Student: The target is an immunoglobulin subtype domain-containing protein from Characoidei.

Target sequence: MQILEPNFSTSSFDELYWKFNKNKIIIFDQEDVEKYGDFKDRMEFNKETCMLTLNNLKKTDSGLYEAIASADTDRSVAKYTLSVMVEAPVLTVYNSTDPCNITLTCRGHDLSITSTCYNETCEEKEVTSPGGVTLSLSVWDSIIICNHSNLVSWKQEYKTLTHLCADKDNLCHFP

Starting binder sequence: EEPNYFSDYQKLGNRIKIIFRAKLGDKELKLSKTYPKKDFDKDKQRRVLKEVIEEFEKELEELQ

Predicted structure:
Amino acid sequence: MQILEPNFSTSSFDELYWKFNKNKIIIFDQEDVEKYGDFKDRMEFNKETCMLTLNNLKKTDSGLYEAIASADTDRSVAKYTLSVMVEAPVLTVYNSTDPCNITLTCRGHDLSITSTCYNETCEEKEVTSPGGVTLSLSVWDSIIICNHSNLVSWKQEYKTLTHLCADKDNLCHFP
Amino acid sequence: EEPNYFSDYQKLGNRIKIIFRAKLGDKELKLSKTYPKKDFDKDKQRRVLKEVIEEFEKELEELQ
């Protein structure tokens, strides 16, 4: 995917930077280009246009990209939010031999959470990767929510606890 | 057998579009809702989810 061309109005600069989430990833001083970060082998920079191209996009490449033209002062000459859409998560529910002891697994493509519930009380968890990809497992109003998200896209899978653990004679039983 | 419920949220300018799905066996239901982004906080999201699940439960009962 080709991302960004700065919008110059013929201003000169001593250096131009590309930033990803406020970290410099390209420094151009009118002669040489230096590349930084985890995706430097996947970046292409055009010295004439100062255009940045990212190849083989990953979800962790999602975030804020900004070009800064630097001389006596710094000027923002491009600002883009890149969002690689997240995949739907997978919520898996496992019962155990203990009444109403339930194990939950919430999986995003490269992230995973495992948690437990006893008597409809569950441990909530969240993991976040660089680039703002979040996987979370929560419970609200007897609904288990497995969430996979980034800045612009989030997908969820749900299950209700009332179908997983039925209360009979004040005991938790497997359904 | 129990239904599985899914949602897909996307930001569209000043709005959020949500596609909800329910699956039970070989049956699948879908609906779509769109809300102003400024009015869509976590509490609103939770209320909408509850309403949609209840509507899906009713529709799934009618298919049986």

Tutor: Every structure and binding outcome we discuss is a computed prediction rather than a measurement.

Student: Assuming a binder with the swaps E2K, Y5H and L49F were built, would it beat the starting design?

Tutor: Probably not; it is predicted to fall far short. In the starting design, our parent, loop residue E2 rests against the target's H163. The binder's Y5, on its first strand, pairs backbones with the target's Y158 and leans on it, while L49, on the helix, nestles among the target's I143, I145 and Y158. The variant has no reliable placement on the target, and no single swap can be blamed.

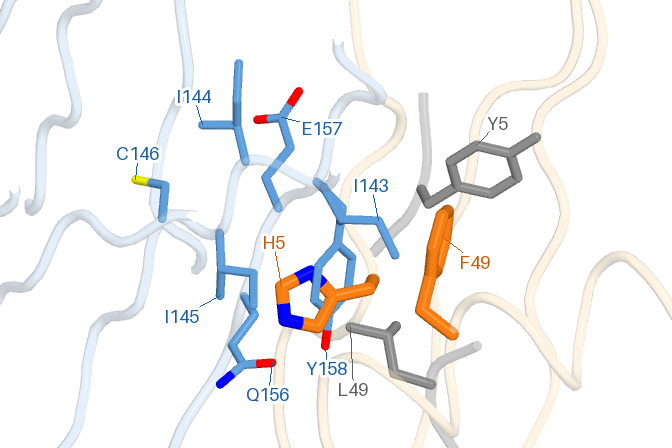
Y5H and L49F laid onto the parent's pose near the target's I143, I145 and Y158, with old side chains gray, new ones orange and target residues blue. Throughout, dashed lines are the polar contacts of just the one model drawn; only those that persist from model to model count as bonds in the text.

Student: If the parent acquires Y5F alone, which way does binding move?

Tutor: Probably nowhere; the prediction stays flat. F5 keeps both the backbone pairing and the contact with the target's Y158, though the binder's N4 loses its hydrogen bond to the target's E157. The tyrosine hydroxyl seems dispensable here. The parent stays.

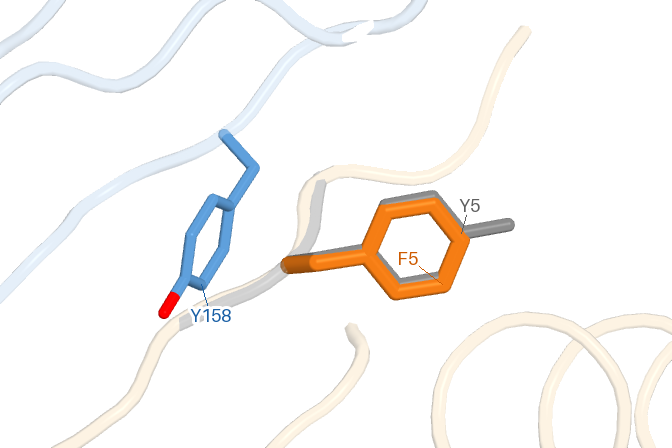
Y5F beside the target's Y158.

Student: Is a variant with F6V, R46W and L49H tighter or looser than the parent?

Tutor: Much looser, by prediction. The parent's F6 lies against the target's E157, and its helix residue R46 against the target's W140. The variant finds no convincing pose. Putting a polar histidine into L49's greasy surroundings could be costly, but the other swaps may matter too.

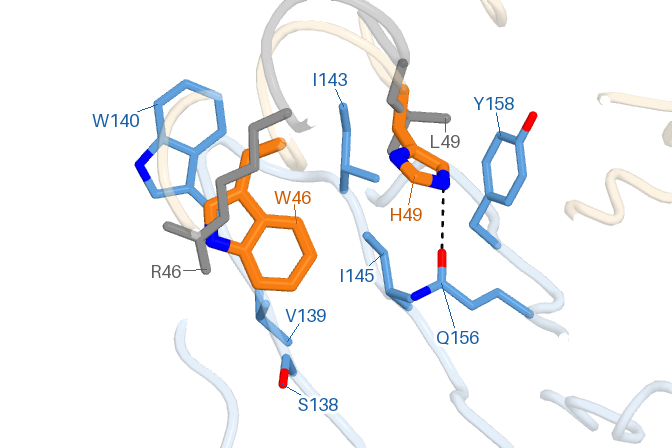
L49H and R46W near the target's W140, I143, I145 and Y158.

Student: Do E2N, Y5M and F6I make the binder stickier?

Tutor: No, it is expected to be far less sticky. This round strips neighboring rings from the binder's strand, where they meet the target's Y158 and E157, and alters the loop residue by the target's H163. No dependable pose remains to show which loss matters most.

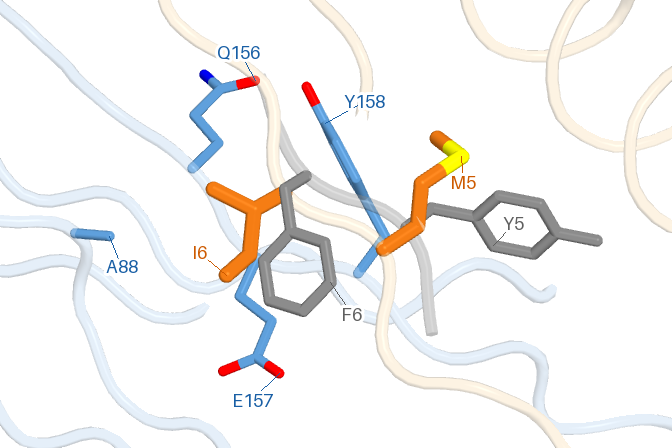
Y5M and F6I near the target's Q156, E157 and Y158.

Student: Do Y5W, F6W and R46E make it a better binder?

Tutor: No, a worse one in the prediction. W5 keeps its hold on the target's Y158 and reaches I143, W6 still meets E157, and E46 adds a hydrogen bond to W140. Meanwhile, the binder's N4 and S7 lose hydrogen bonds to the target's E157 and Q156, and L49 trades the target's I145 for W140. The larger rings may unsettle the fit, but their effect is tangled with the charge reversal.

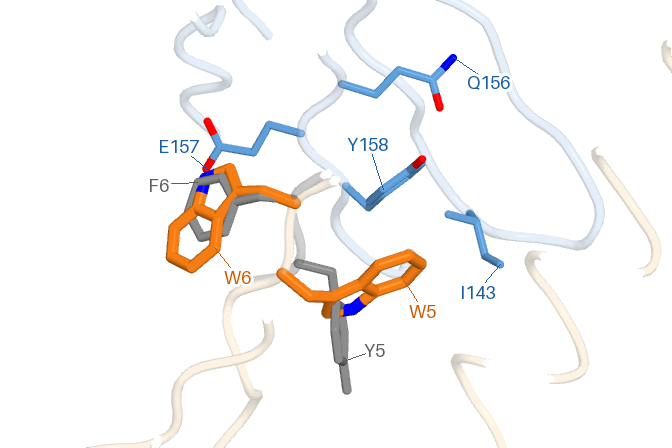
Y5W and F6W near the target's I143, E157 and Y158.

Student: Would a variant with F6K, K11Y and Q45N be preferred over the parent?

Tutor: No, the parent is predicted to bind better. K6 still touches the target's E157, but forms no salt bridge. Further along the strand, Y11 lies against the target's V152 and W154, giving up the lysine's hydrogen bond to the L151 backbone. On the helix, Q45 grazes the target's W154 and Q156, and N45 only Q156. The binder's N4 also loses its bond to the target's K159. The lost hydrogen bonds may contribute.

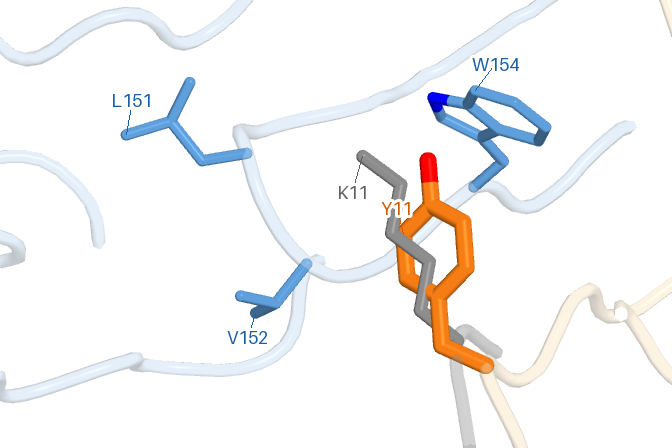
K11Y near the target's L151, V152 and W154.

Student: If R46L were built, would it beat the parent?

Tutor: Probably not; they come out even in the prediction. Leucine rests against the target's W140 as arginine does. That suggests arginine's hydrocarbon stem is useful here and its positive charge is optional. We keep R46.

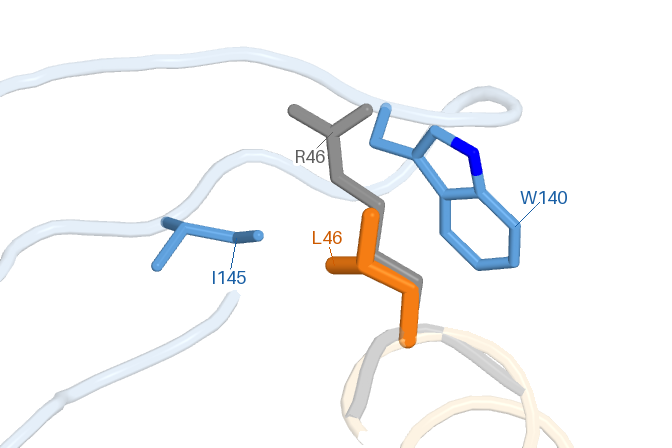
R46L near the target's W140 and I145, with the old binder laid onto the new pose.

Student: Suppose the parent acquires D8V, Y9L and L49K. Where does binding go?

Tutor: Sharply downward, the prediction says. In the parent's strand, D8 touches the target's K155, and Y9 pairs backbones with the target's W154 and rests on it. The variant cannot be placed with confidence. Losing that ring or putting a charge in L49's hydrophobic niche could each hurt, but this round cannot separate the swaps.

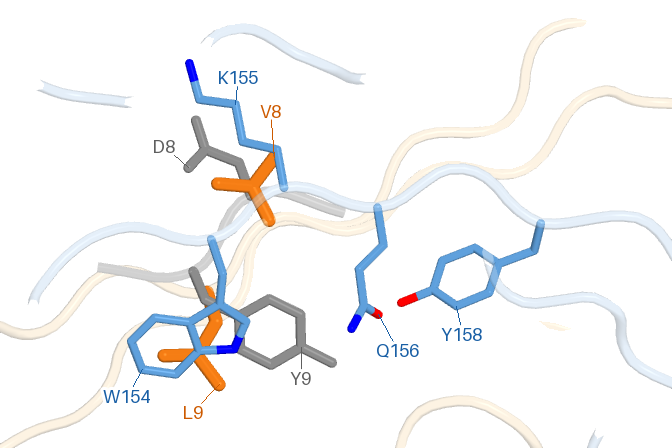
Y9L and D8V laid onto the parent's pose near the target's W154, K155, Q156 and Y158.

Student: Is F6I on its own tighter or looser?

Tutor: Looser, as modelled. I6 still contacts the target's E157. The binder's S7 loses a hydrogen bond to the target's Q156, while Y9 gains contact with Q156 and a hydrogen bond to Y158. That exchange doesn't clearly explain the drop, though phenylalanine's flat ring may simply fit better.

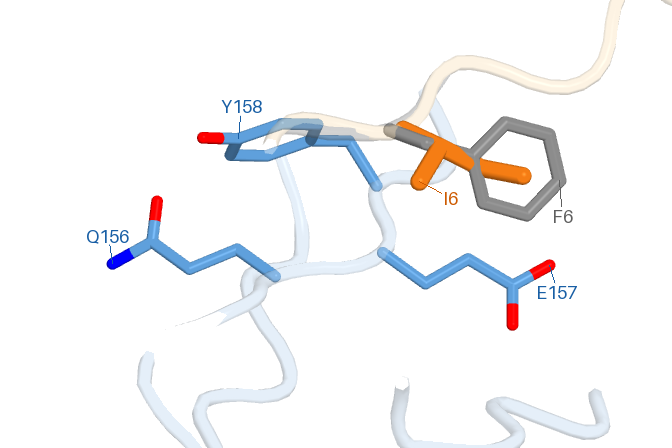
F6I near the target's Q156, E157 and Y158.

Student: Do K37L, D43N and Q45M make it stickier?

Tutor: No, predicted stickiness is about equal. Binder positions 37, in a loop, and 43, on the helix, have no lasting contact with the target before or after. M45 only brushes the target's Q156. With so little changing at the interface, the parent stands.

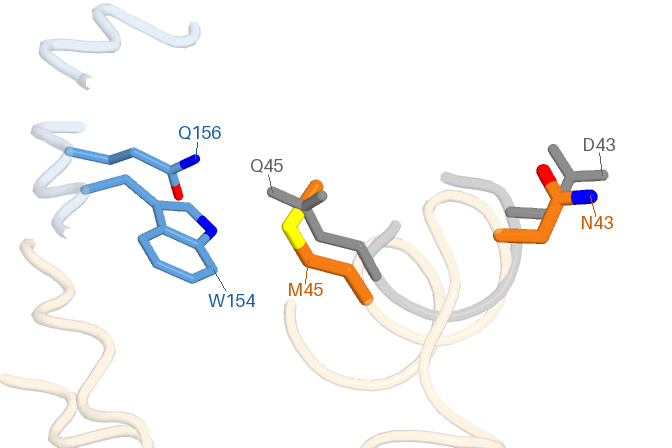
Q45M and D43N, with the target's W154 and Q156.

Student: Does S7L make a better binder?

Tutor: No, a far worse one by prediction. The parent's S7 sits mid-strand, pairing backbones with the target's Q156, hydrogen bonding to Q156 and Y158, and tucking against Y158. With leucine there is no trustworthy pose. Either the hydroxyl matters or the space is too tight.

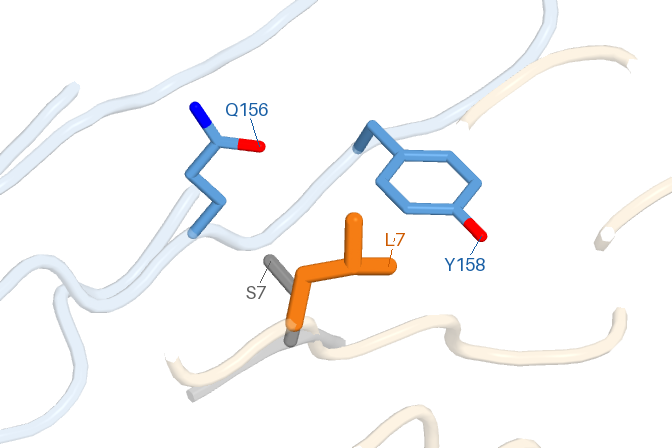
S7L near the target's Q156 and Y158.

Student: Would S7Q be preferred over the parent?

Tutor: No, the parent is expected to bind far better. Glutamine can make hydrogen bonds, yet serine's seat beside the target's Q156 and Y158 again gives way to an uncertain pose. Polar and greasy replacements fare alike, which points toward size as the problem.

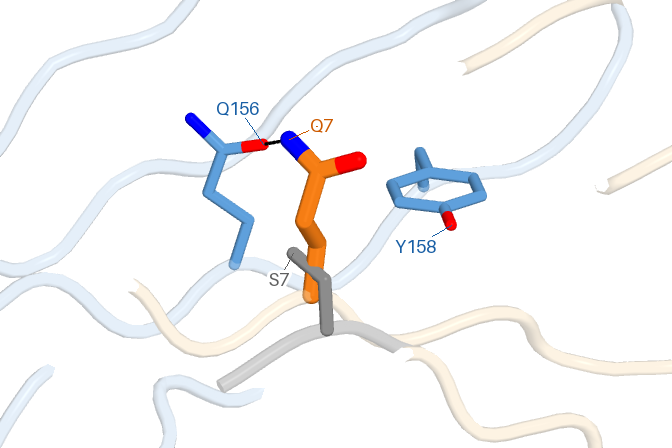
S7Q near the target's Q156 and Y158.

Student: Assuming Y9F were built, would it beat the parent?

Tutor: Most likely, yes; predicted binding improves. F9 keeps the backbone pairing and contact with the target's W154, and now also lies against Q156. Without the hydroxyl, the ring may settle more comfortably there. The binder's N4 and S7 lose hydrogen bonds to the target's E157 and Q156, so those bonds look expendable. Y9F is carried forward as the new parent.

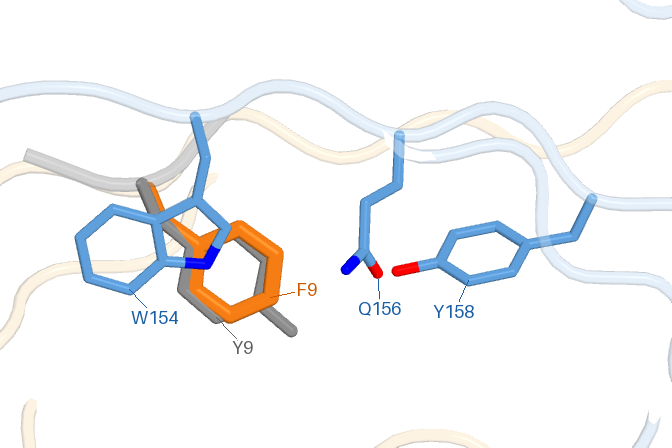
Y9F near the target's W154, Q156 and Y158.

Student: If this parent acquires S7A, Q10E and Q45E, which way does binding move?

Tutor: Upward, in the prediction. A7 gives up serine's hydrogen bond to the target's Y158, but still nestles against it and pairs backbones with Q156, consistent with smallness mattering more than the hydroxyl. On the strand, E10 reaches the target's M85, where Q10 has no steady partner. On the helix, E45 turns a glancing touch into hydrogen bonds with the target's W154 and Q156, a natural role for a carboxylate. No swap can take sole credit, and all three join the parent.

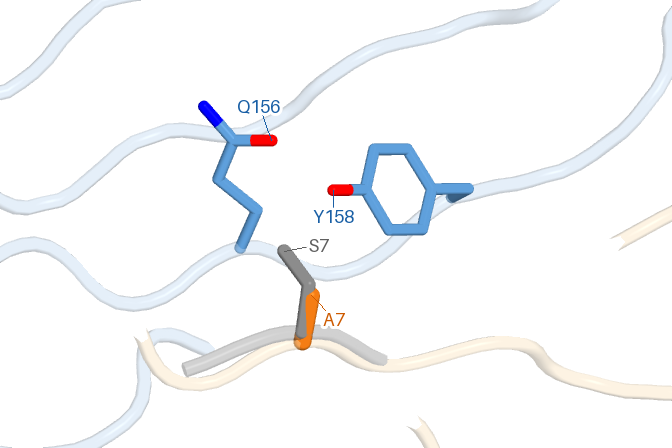
S7A near the target's Q156 and Y158.

Student: Is Y5S tighter or looser than that parent?

Tutor: Far looser, as computed. S5 still pairs with and touches the target's Y158, but the binder's A7 loses contact with that residue while I53 gains it. Since phenylalanine is tolerated at position 5, the likely loss is the ring's broad surface, which serine cannot supply.

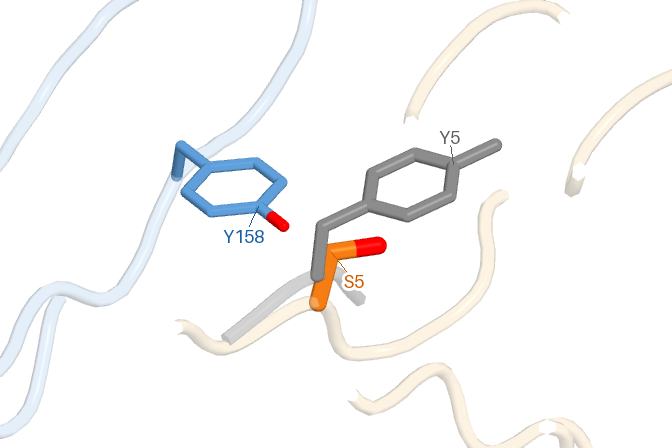
Y5S beside the target's Y158.

Student: Does R46E alone make the binder stickier?

Tutor: No, it is predicted to be less sticky. E46 keeps contact with the target's W140 and adds a hydrogen bond to it, but the binder's neighboring E45 loses its bond to the target's Q156. As neutral leucine is tolerated, the trouble may be a negative charge so near the binder's E45 and the target's D141.

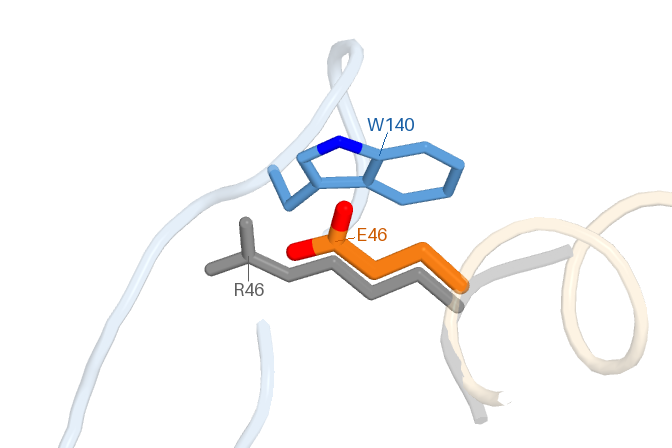
R46E beside the target's W140.

Student: Does F9W make it a better binder?

Tutor: No, a much worse one, as modelled. W9 retains phenylalanine's contacts and adds hydrogen bonds to the target's Q156 and Y158, while the binder's E45 gains contact with W154. Those gains don't explain the result. Perhaps the larger, partly polar ring is awkward to accommodate.

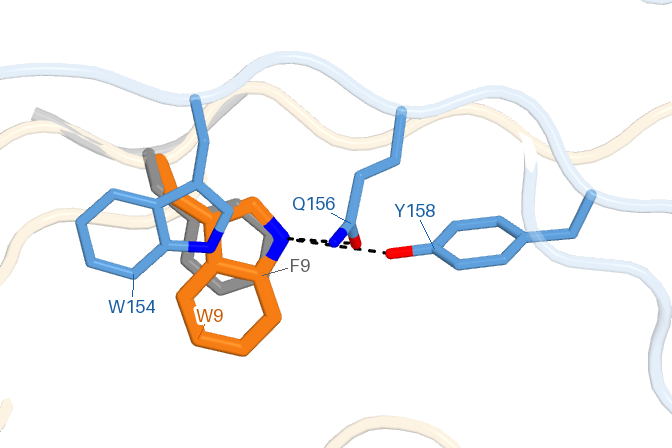
F9W near the target's W154, Q156 and Y158.

Student: Would a variant with P3Q, N4E and F9H be preferred over the parent?

Tutor: No, the parent is predicted to bind far better. The binder's P3 backbone and N4 both hydrogen bond to the target's K159. Q3 merely skims K159 and H163, and E4 loses its bond and puts a negative charge near the target's acidic E157. H9 adds hydrogen bonds to the target's W154 but no longer rests on Q156. A new salt bridge from the binder's E2 to K159 apparently cannot compensate for the combination.

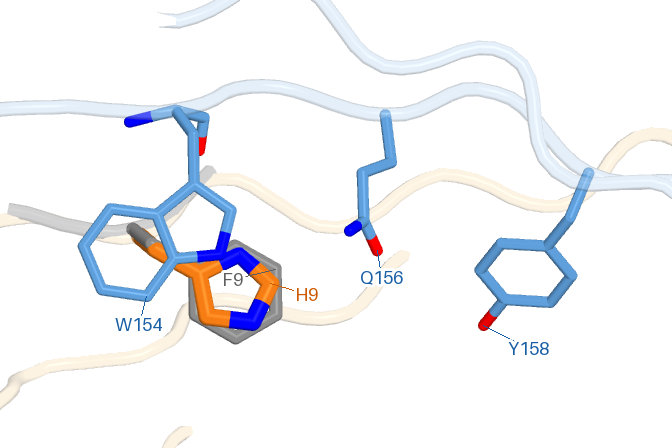
F9H near the target's W154, Q156 and Y158.

Student: Which design comes out best overall?

Tutor: The parent carrying S7A, Y9F, Q10E and Q45E. It is predicted to bind far better than the starting design, with a confidently modelled interface.

Final binder sequence: EEPNYFADFEKLGNRIKIIFRAKLGDKELKLSKTYPKKDFDKDKERRVLKEVIEEFEKELEELQ

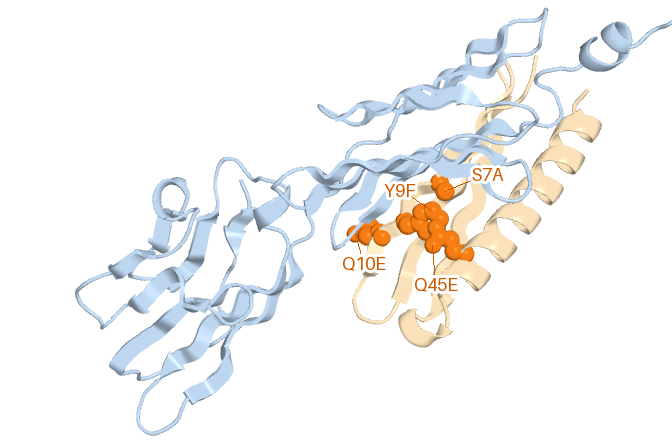
The final complex, with the target pale blue, the binder pale orange and the side chains that differ from the start as orange spheres.

Student: So what does this target want from a binder?

Tutor: The predictions favor a strand that pairs along the target's edge, with binder positions 5, 7, 9 and 11 bonded to the backbones of Y158, Q156, W154 and V152. They favor tyrosine or phenylalanine at 5, phenylalanine over isoleucine at 6, a small alanine or serine at 7, and phenylalanine at 9. The best design also keeps P3 and N4 bonded to the target's K159, and K11 to L151.

On the binder's helix, arginine or leucine suits position 46 against the target's W140, alongside K50's salt bridge to D141. L49 and I53 supply hydrophobic contact with the target's Y158 and I143. Glutamates at 10 and 45 are favored as a package with A7.

The predictions disfavor serine at 5, bulk at 7, tryptophan at 9 and glutamate at 46. Replacing L49 or putting an acid at 4 looks risky, though those swaps appear only in combinations. Extra hydrogen bonds alone are a poor guide here, and side chains that fit the space along the paired strand seem to matter more.